The target is a PpiC domain-containing protein from Streptosporangiaceae.

Target sequence: MWKDTSRYLGELLIWEIEDYLCAQASRPDRARVAFIRLAGRGEAEAVAADLEAGGSFYAAAKRAQSLGMTLPGEMFGVVTREECPEVFEAVPGTTFPPVPEGDGFLILRLVAFES

Starting minibinder sequence: SLSPAEEQEAINEYRKEIAELQKKIAATSDSYKLIYYHTEIIELALQIDDKAIIKKHKEKILEIMKKDPAARAFFQEVEEALAKL

Structure prediction before any mutation:
Amino acid sequence: MWKDTSRYLGELLIWEIEDYLCAQASRPDRARVAFIRLAGRGEAEAVAADLEAGGSFYAAAKRAQSLGMTLPGEMFGVVTREECPEVFEAVPGTTFPPVPEGDGFLILRLVAFES
Amino acid sequence: SLSPAEEQEAINEYRKEIAELQKKIAATSDSYKLIYYHTEIIELALQIDDKAIIKKHKEKILEIMKKDPAARAFFQEVEEALAKL
């Protein structure tokens, strides 16, 4: 489906080689991420929905903090492909669905890839 | 009601929090963490009306944002708020 309508078998092989080489050259190993930790599932789902609707991560985190909804923890970090392979299949700006973490729920946003 | 000693104790607690954030600032070079910690210091400094601390840490945030446009974009609400100070 990714190839156009003018393809030949020879062009298909060349394009596959070029895609392979391009993917090799632009494969990031590190990703900057941001976290929000929430005490309740309903609260976490509401914050995640706001973020998916285009809300600012910083504003959502500060609002949740002011309402007493958050748990302590680091808000920023850098992860490797070995630590979080699924992050490297997403695009920057992706907010992942809340997952259980300790006594609460973690929301992760992929901010940017880093080399 | 409110005594001078009680008021000073509250100010001292805010200054202790600022000092803890300064230790975190010294322990990292991460632009996102730095902007966040400096912003937290400014919020505390507003509570005690310490204009020198507000000015110093505002300048630090703006310096970092000049050097890291991605961090500036992520923290645009902070930049907008600082412009009002």
């Amino acid at each position: 489906m990714w190839k156009d309508t003018s393809r030949y078998l020879g062009e298909l092989l060349i394009w596959e080689i070029e895609d392979y080489l391009c993917a090799q050259a632009s494969r990031p190993d590190r990703a900057r991420v941001a976290f929000i930790r929430l005490a309740g599932r309903g609260e976490a789902e509401a914050v995640a929905a706001d973020l998916e609707a285009g809300g600012s991560f910083y504003a959502a985190a500060k609002r949740a903090q002011s309402l007493g909804m958050t748990l302590p923890g680091e808000m920023f970090g850098v992860v490797t492909r070995e630590e979080c392979p699924e992050v490297f299949e997403a695009v920057p700006g992706t907010t992942f669905p809340p997952v259980p973490e300790g006594d609460g729920f973690l929301i992760l946003r992929l901010v940017a890839f880093e080399s | 009601s409110l005594s001078p000693a009680e008021e000073q104790e509250a100010i001292n607690e805010y200054r202790k929090e600022i000092a803890e954030l300064q230790k975190k600032i010294a322990a990292t070079s991460d632009s996102y963490k730095l902007i966040y910690y400096h912003t937290e210091i400014i919020e505390l400094a507003l509570q005690i009306d310490d204009k020198a601390i507000i000015k110093k840490h505002k300048e630090k945030i703006l310096e970092i944002m000049k050097k890291d446009p991605a961090a500036r974009a992520f923290f645009q609400e902070v930049e907008e708020a600082l412009a009002k100070l």

All structures here are predicted, and every binding outcome is computed from them rather than measured.

With arginine in place of Lys33, aspartate in place of Glu40, methionine in place of Phe75 and isoleucine in place of Val78, the binder's hold on the target would probably be weaker than that of the reference, the best design so far. In the reference, Lys33 and Glu40 on helix 2 form salt bridges with target Glu74 and Lys62. On helix 4, Phe75 and Val78 rest against target Tyr58, and Phe75 also meets target Phe76. The mutant has no reliable docking, and no one substitution can be blamed.

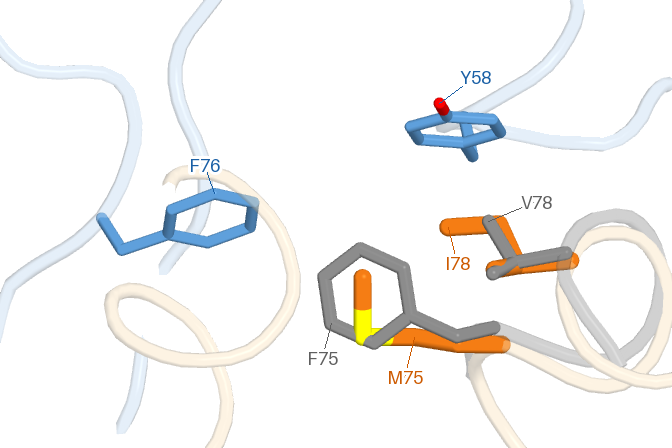
Methionine in place of Phe75 and isoleucine in place of Val78, overlaid on the reference pose by target Tyr58 and Phe76, with old side chains gray, new ones orange and target residues blue. Only one of the repeated predictions is pictured each time, with dashes for its possible hydrogen bonds; a bond that most other predictions lack is treated as absent in the text.

The mutant with serine in place of both Asp30 and Tyr36 has a lower estimated affinity than the reference. Asp30, in a binder loop, pairs with target Arg32, while Tyr36 on helix 2 covers target Tyr58, Met75 and Phe76 and hydrogen-bonds to Gln65. Serine offers neither the charge nor the broad ring, which may be why the complex becomes uncertain.

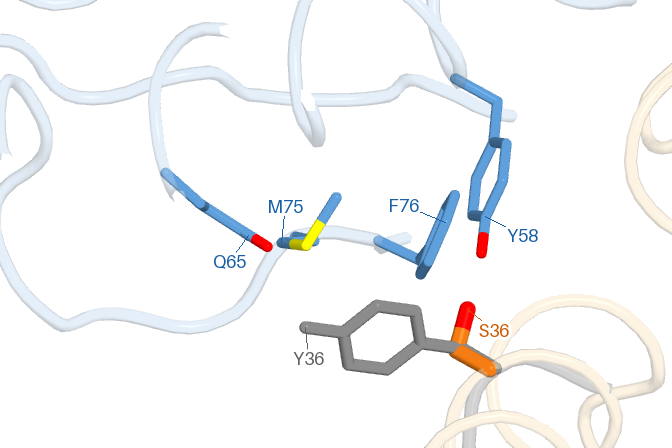
Serine in place of Tyr36, overlaid on the reference pose by target Tyr58, Gln65, Met75 and Phe76.

The binder takes glycine in place of Lys33 and methionine in place of Val78, and its predicted affinity falls. No dependable pose emerges. Glycine gives up the contacts with target Glu74 and Phe76 and may loosen helix 2, while methionine may fit differently against target Tyr58; either could contribute.

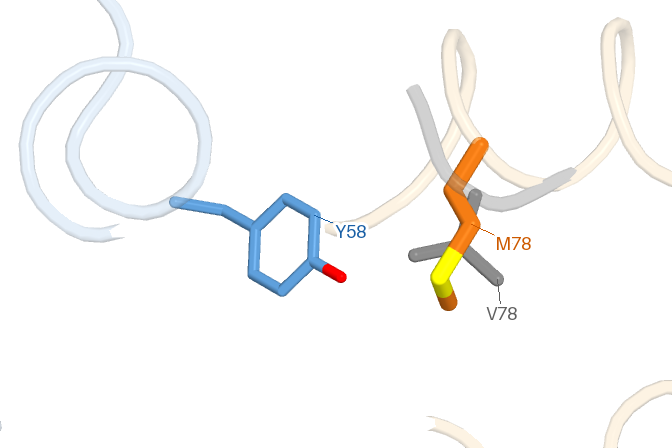
Methionine in place of Val78, overlaid on the reference pose by target Tyr58.

Tryptophan in place of Tyr32 hurts predicted binding. This helix 2 tyrosine lies against target Arg32, Phe76 and Val111, all on strands. The mutant cannot be placed with confidence, suggesting that the site has little room for a larger rigid ring.

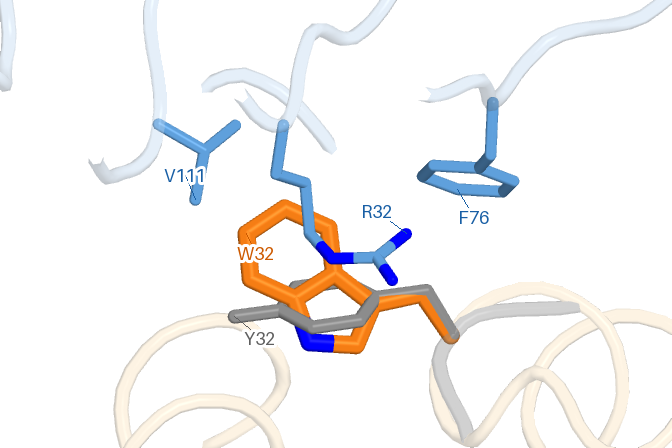
Tryptophan in place of Tyr32, overlaid on the reference pose by target Arg32, Phe76 and Val111.

The form with arginine in place of Asp30 and tryptophan in place of Tyr32 is predicted to perform worse than the reference, again without a settled pose. Arginine puts a like charge where the binder had a partner for target Arg32, but tryptophan is unfavorable alone, so the cost of the charge reversal is unknown.

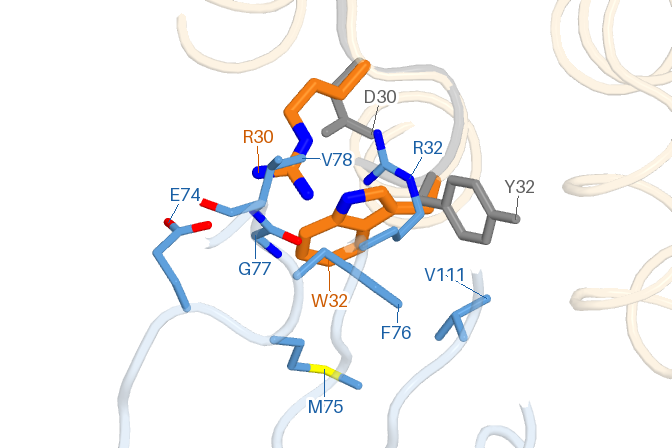
Tryptophan in place of Tyr32 and arginine in place of Asp30, overlaid on the reference pose near target Arg32, Phe76 and Val111.

With tryptophan in place of Lys33, binding would probably be about unchanged. The salt bridge to target Glu74 goes, but the ring keeps contact with target Phe76 and adds Met75. Nonpolar packing seems to make up for the lost ion pair. The reference keeps its lysine.

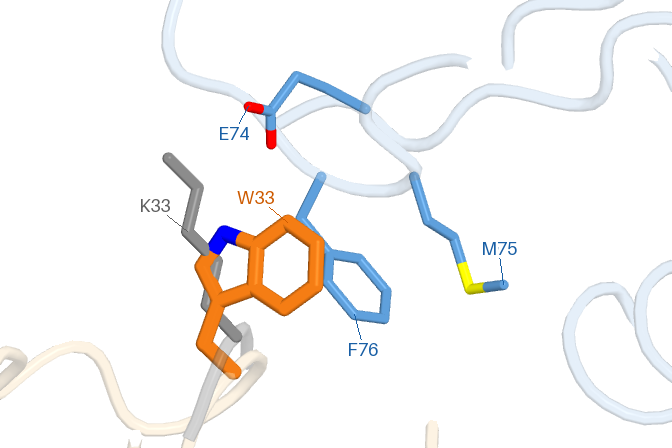
Tryptophan in place of Lys33, beside target Glu74, Met75 and Phe76.

Affinity is estimated to be lower with isoleucine in place of Tyr32 and tyrosine in place of Phe75. Both binder positions touch target Phe76, and the mutant's placement is uncertain. Branching near the backbone at one, or an added hydroxyl at the other, could disturb that packing.

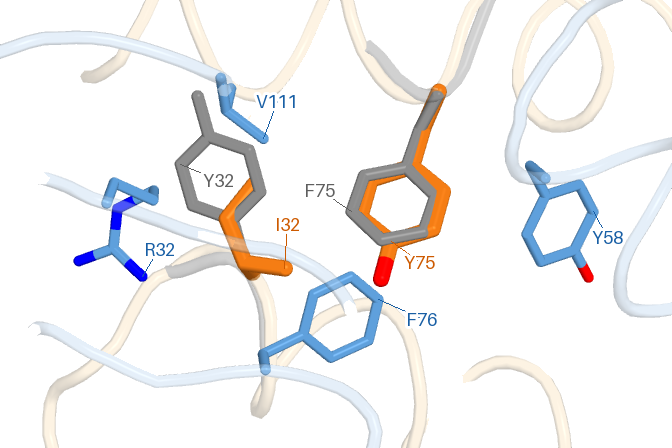
Isoleucine in place of Tyr32 and tyrosine in place of Phe75, overlaid on the reference pose by target Arg32, Tyr58, Phe76 and Val111.

The binder takes methionine in place of Tyr32, and its predicted affinity rises sharply. Methionine keeps the contacts with target Phe76 and Val111 but lets go of target Arg32, whose salt bridge passes from binder Asp30 to Asp68, in another loop. A slim, flexible side chain plausibly fits this nonpolar patch better than a ring and frees the arginine to change partners. This mutant becomes the reference.

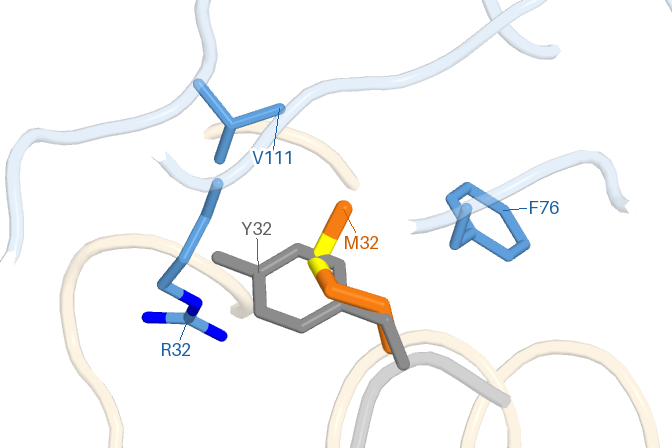
Methionine in place of Tyr32, beside target Arg32, Phe76 and Val111.

Aspartate in place of Glu43, together with proline in place of Ala70, helps predicted binding. On helix 2, the shorter aspartate loses the salt bridge to target Lys62. Near the start of helix 4, where proline is often tolerated, Pro70 sits against target Ala112, whereas alanine only grazed target Arg32, Val111 and Ala112. The firmer contact may outweigh the lost pair, though neither substitution is tested alone. Both pass into the new reference.

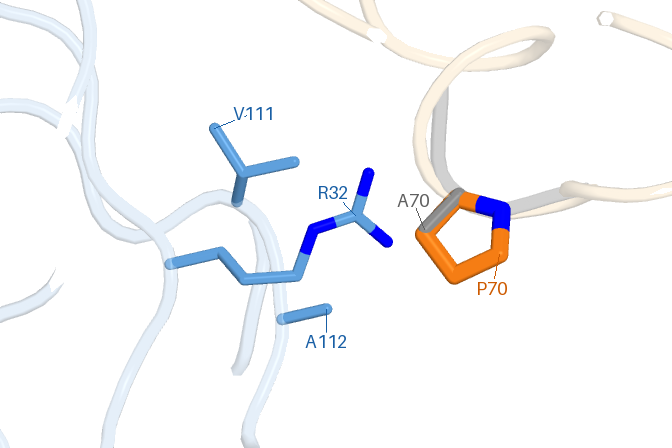
Proline in place of Ala70, beside target Arg32, Val111 and Ala112.

The form with arginine in place of Met32 is predicted to perform far worse than the reference and has no trustworthy pose. A positive charge probably suits neither the nonpolar surface of target Phe76 and Val111 nor the nearby target Arg32.

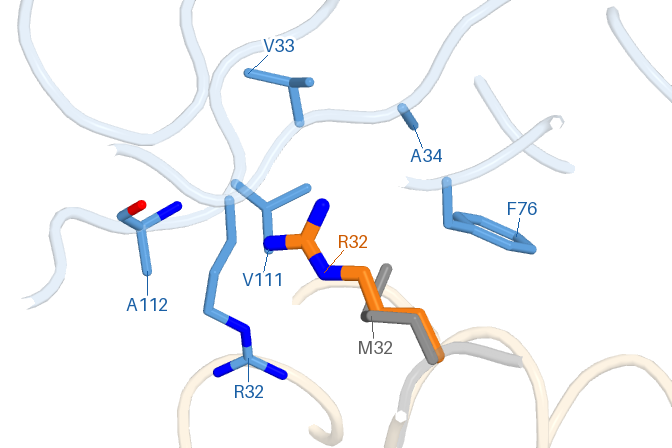
Arginine in place of Met32, overlaid on the reference pose near target Arg32, Phe76 and Val111.

With valine in place of Phe75, binding would probably be severely compromised. The binder's ring spans target Tyr58 and Phe76, and without it the docking is uncertain. Valine is also nonpolar, so size and shape appear to matter here as well.

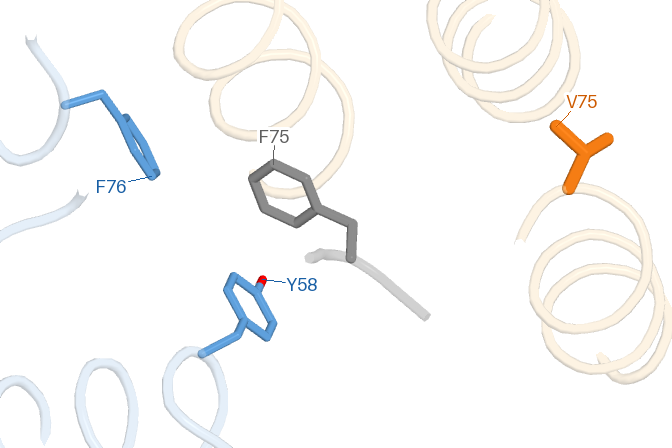
Valine in place of Phe75, overlaid on the reference pose by target Tyr58 and Phe76.

The mutant with aspartate in place of Met32 and histidine in place of Phe75 has a far lower estimated affinity. Two nonpolar contacts with target Phe76 give way to polar groups that are costly to bury, a likely reason that no clear pose is found.

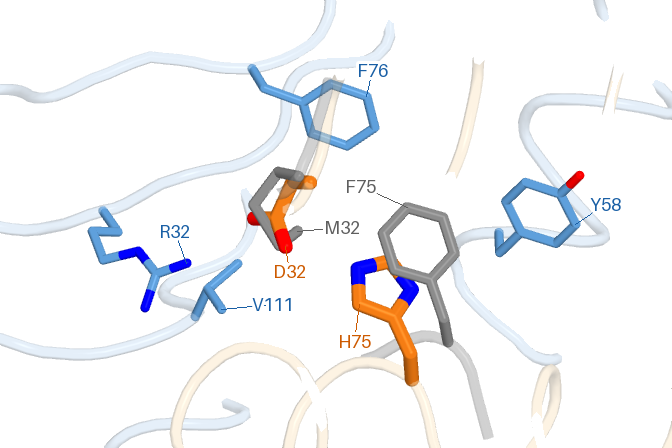
Aspartate in place of Met32 and histidine in place of Phe75, overlaid on the reference pose by target Arg32, Tyr58, Phe76 and Val111.

The binder takes tyrosine in place of Glu40 and aspartate in place of Ala71, and its predicted affinity falls steeply. It docks differently, with Tyr40 against target Pro92 and Ala112 and the salt bridge to target Lys62 gone. Ala71 on helix 4 brushed target Arg32, but the aspartate finds no lasting partner. The contacts do not reveal which substitution drives the move.

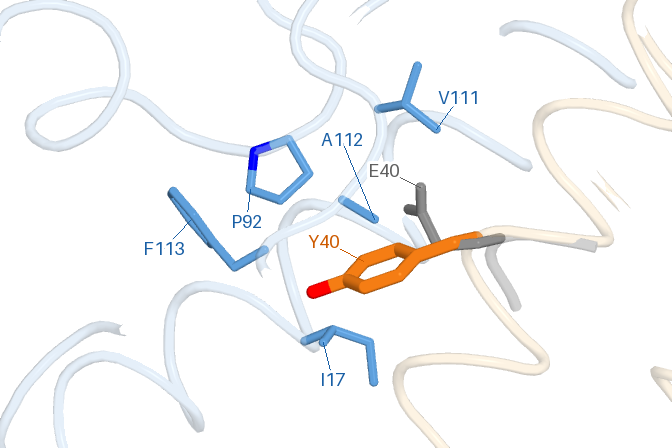
Tyrosine in place of Glu40, with the reference binder overlaid on the new pose, near target Pro92, Val111 and Ala112.

Methionine in place of Pro70, with phenylalanine in place of Glu77, badly hurts predicted binding and leaves the pose in doubt. In the reference, Pro70 meets target Ala112, and Glu77 on helix 4 hydrogen-bonds to Ser56 in a target loop. Phenylalanine's ring cannot make that bond, though losing the compact proline may matter too.

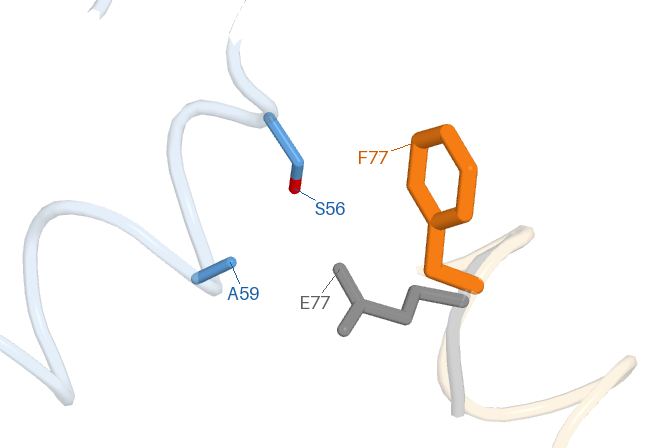
Phenylalanine in place of Glu77, overlaid on the reference pose by target Ser56 and Ala59.

The form with only histidine in place of Phe75 is predicted to perform far worse than the reference, with no reliable docking. Histidine is aromatic, but smaller and more polar. Taken with valine, it suggests that target Tyr58 and Phe76 favor a full-sized nonpolar ring here.

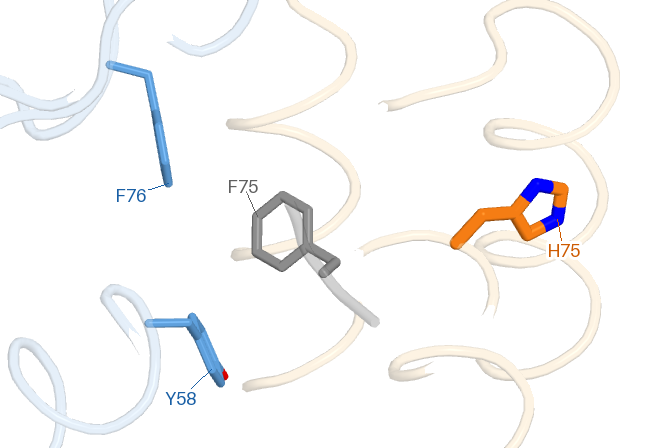
Histidine in place of Phe75, overlaid on the reference pose by target Tyr58 and Phe76.

With isoleucine in place of Met32, alanine in place of Tyr36, asparagine in place of Phe74 and serine in place of Val78, binding would probably be much weaker. Phe74 on helix 4 is the binder's most widely connected residue, touching target Ala34, Phe57, Tyr58, Phe76, Arg109 and Val111. Together the substitutions strip away much of the nonpolar face, plausibly explaining the unresolved pose, but their shares cannot be separated.

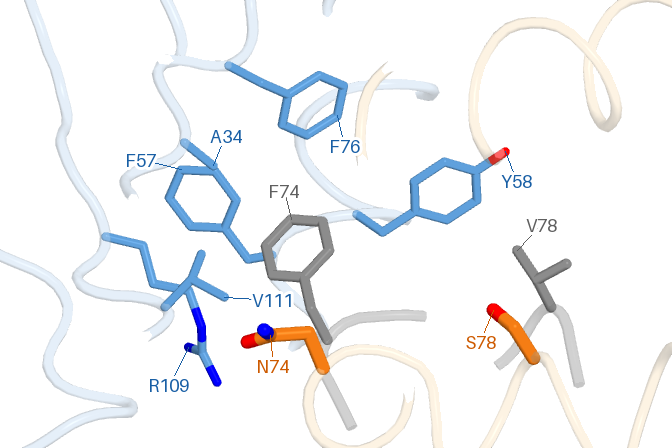
Asparagine in place of Phe74 and serine in place of Val78, overlaid on the reference pose near target Phe57, Tyr58, Phe76 and Val111.

Affinity is estimated to be far lower with leucine in place of Met32, glutamine in place of Pro70, isoleucine in place of Phe74 and alanine in place of Phe75. The complex is again uncertain. Removing both rings that meet target Tyr58 and Phe76 could be enough to explain this, so little is learned about leucine or glutamine.

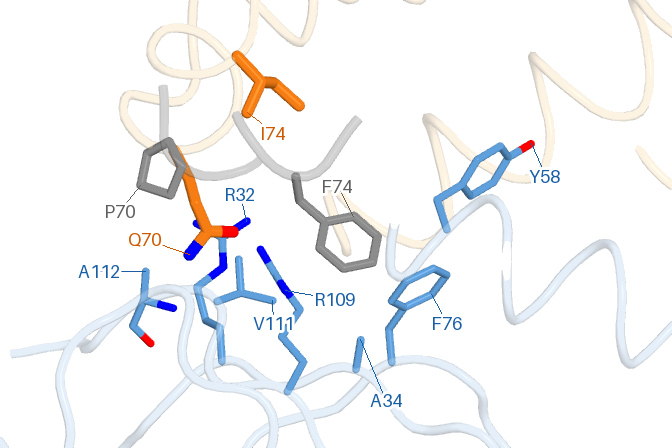
Isoleucine in place of Phe74 and glutamine in place of Pro70, overlaid on the reference pose near target Tyr58, Phe76, Val111 and Ala112.

The binder takes methionine in place of Tyr14, histidine in place of Tyr36, glutamate in place of Asp43 and glutamate in place of Gln76, and its predicted affinity rises. His36 keeps the packing against target Tyr58, Met75 and Phe76 and adds a hydrogen bond to Tyr58. Glu43 restores the salt bridge to target Lys62. Binder positions 14, on helix 1, and 76, on helix 4, make no sustained contact before or after. The two polar links are plausible causes, though neither is isolated, and all four substitutions enter the reference.

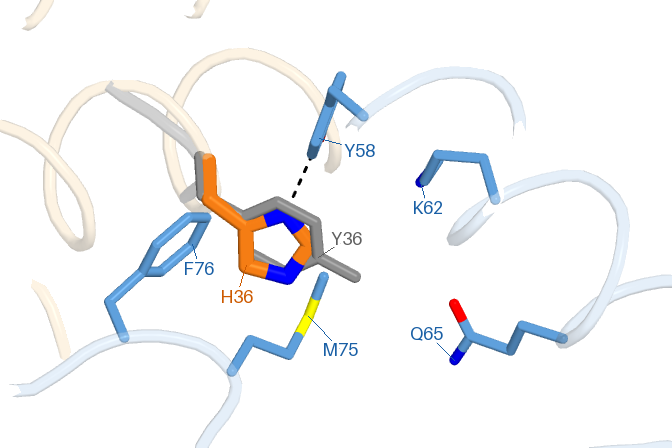
Histidine in place of Tyr36, near target Tyr58, Lys62, Met75 and Phe76.

Tyrosine in place of Glu40, on its own, hurts predicted binding. The salt bridge to target Lys62 disappears and the tyrosine gains no stable contact. That lysine appears to favor an acid here even with binder Glu43 present, and the reference stands.

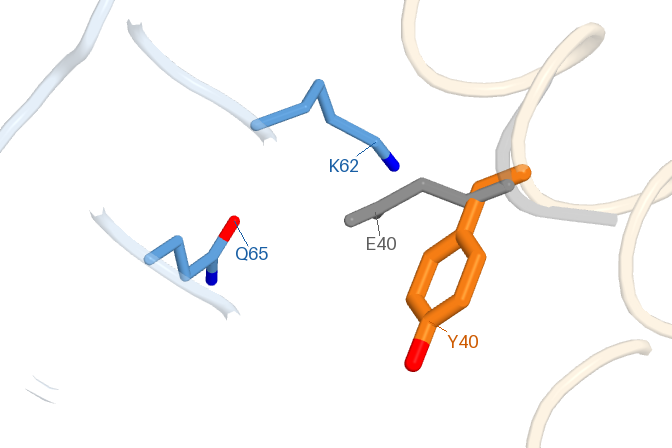
Tyrosine in place of Glu40, beside target Lys62 and Gln65.

The best design overall differs from the start by Met14, Met32, His36, Pro70 and Glu76. Its interface is modelled with confidence, and its predicted binding is far better than that of the starting binder.

Final sequence: SLSPAEEQEAINEMRKEIAELQKKIAATSDSMKLIHYHTEIIELALQIDDKAIIKKHKEKILEIMKKDPPARAFFEEVEEALAKL

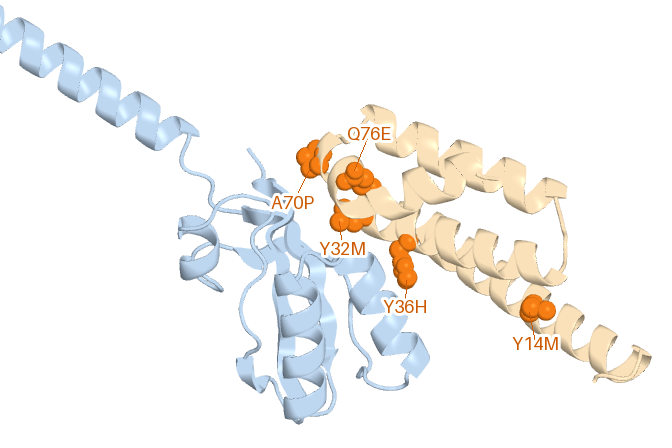
The final complex, with the target pale blue, the binder pale orange and side chains that differ from the start as orange spheres.

The predictions favor a close nonpolar fit over target Tyr58, Phe76 and Val111. The best-supported binder choices are flexible methionine at 32 and phenylalanine at 75. Phe74 and Val78 complete this face, His36 adds a hydrogen bond, and Pro70 meets target Ala112, although these positions are changed only in combination.

Around that core, the predictions favor glutamate at binder position 40, and probably 43, for target Lys62. Binder Asp68 pairs with target Arg32 and Glu77 with target Ser56, while position 33 accepts lysine or tryptophan. They argue against a bulky ring or a positive charge at binder position 32, a smaller or more polar side chain at 75, and trading the acid at 40 for tyrosine.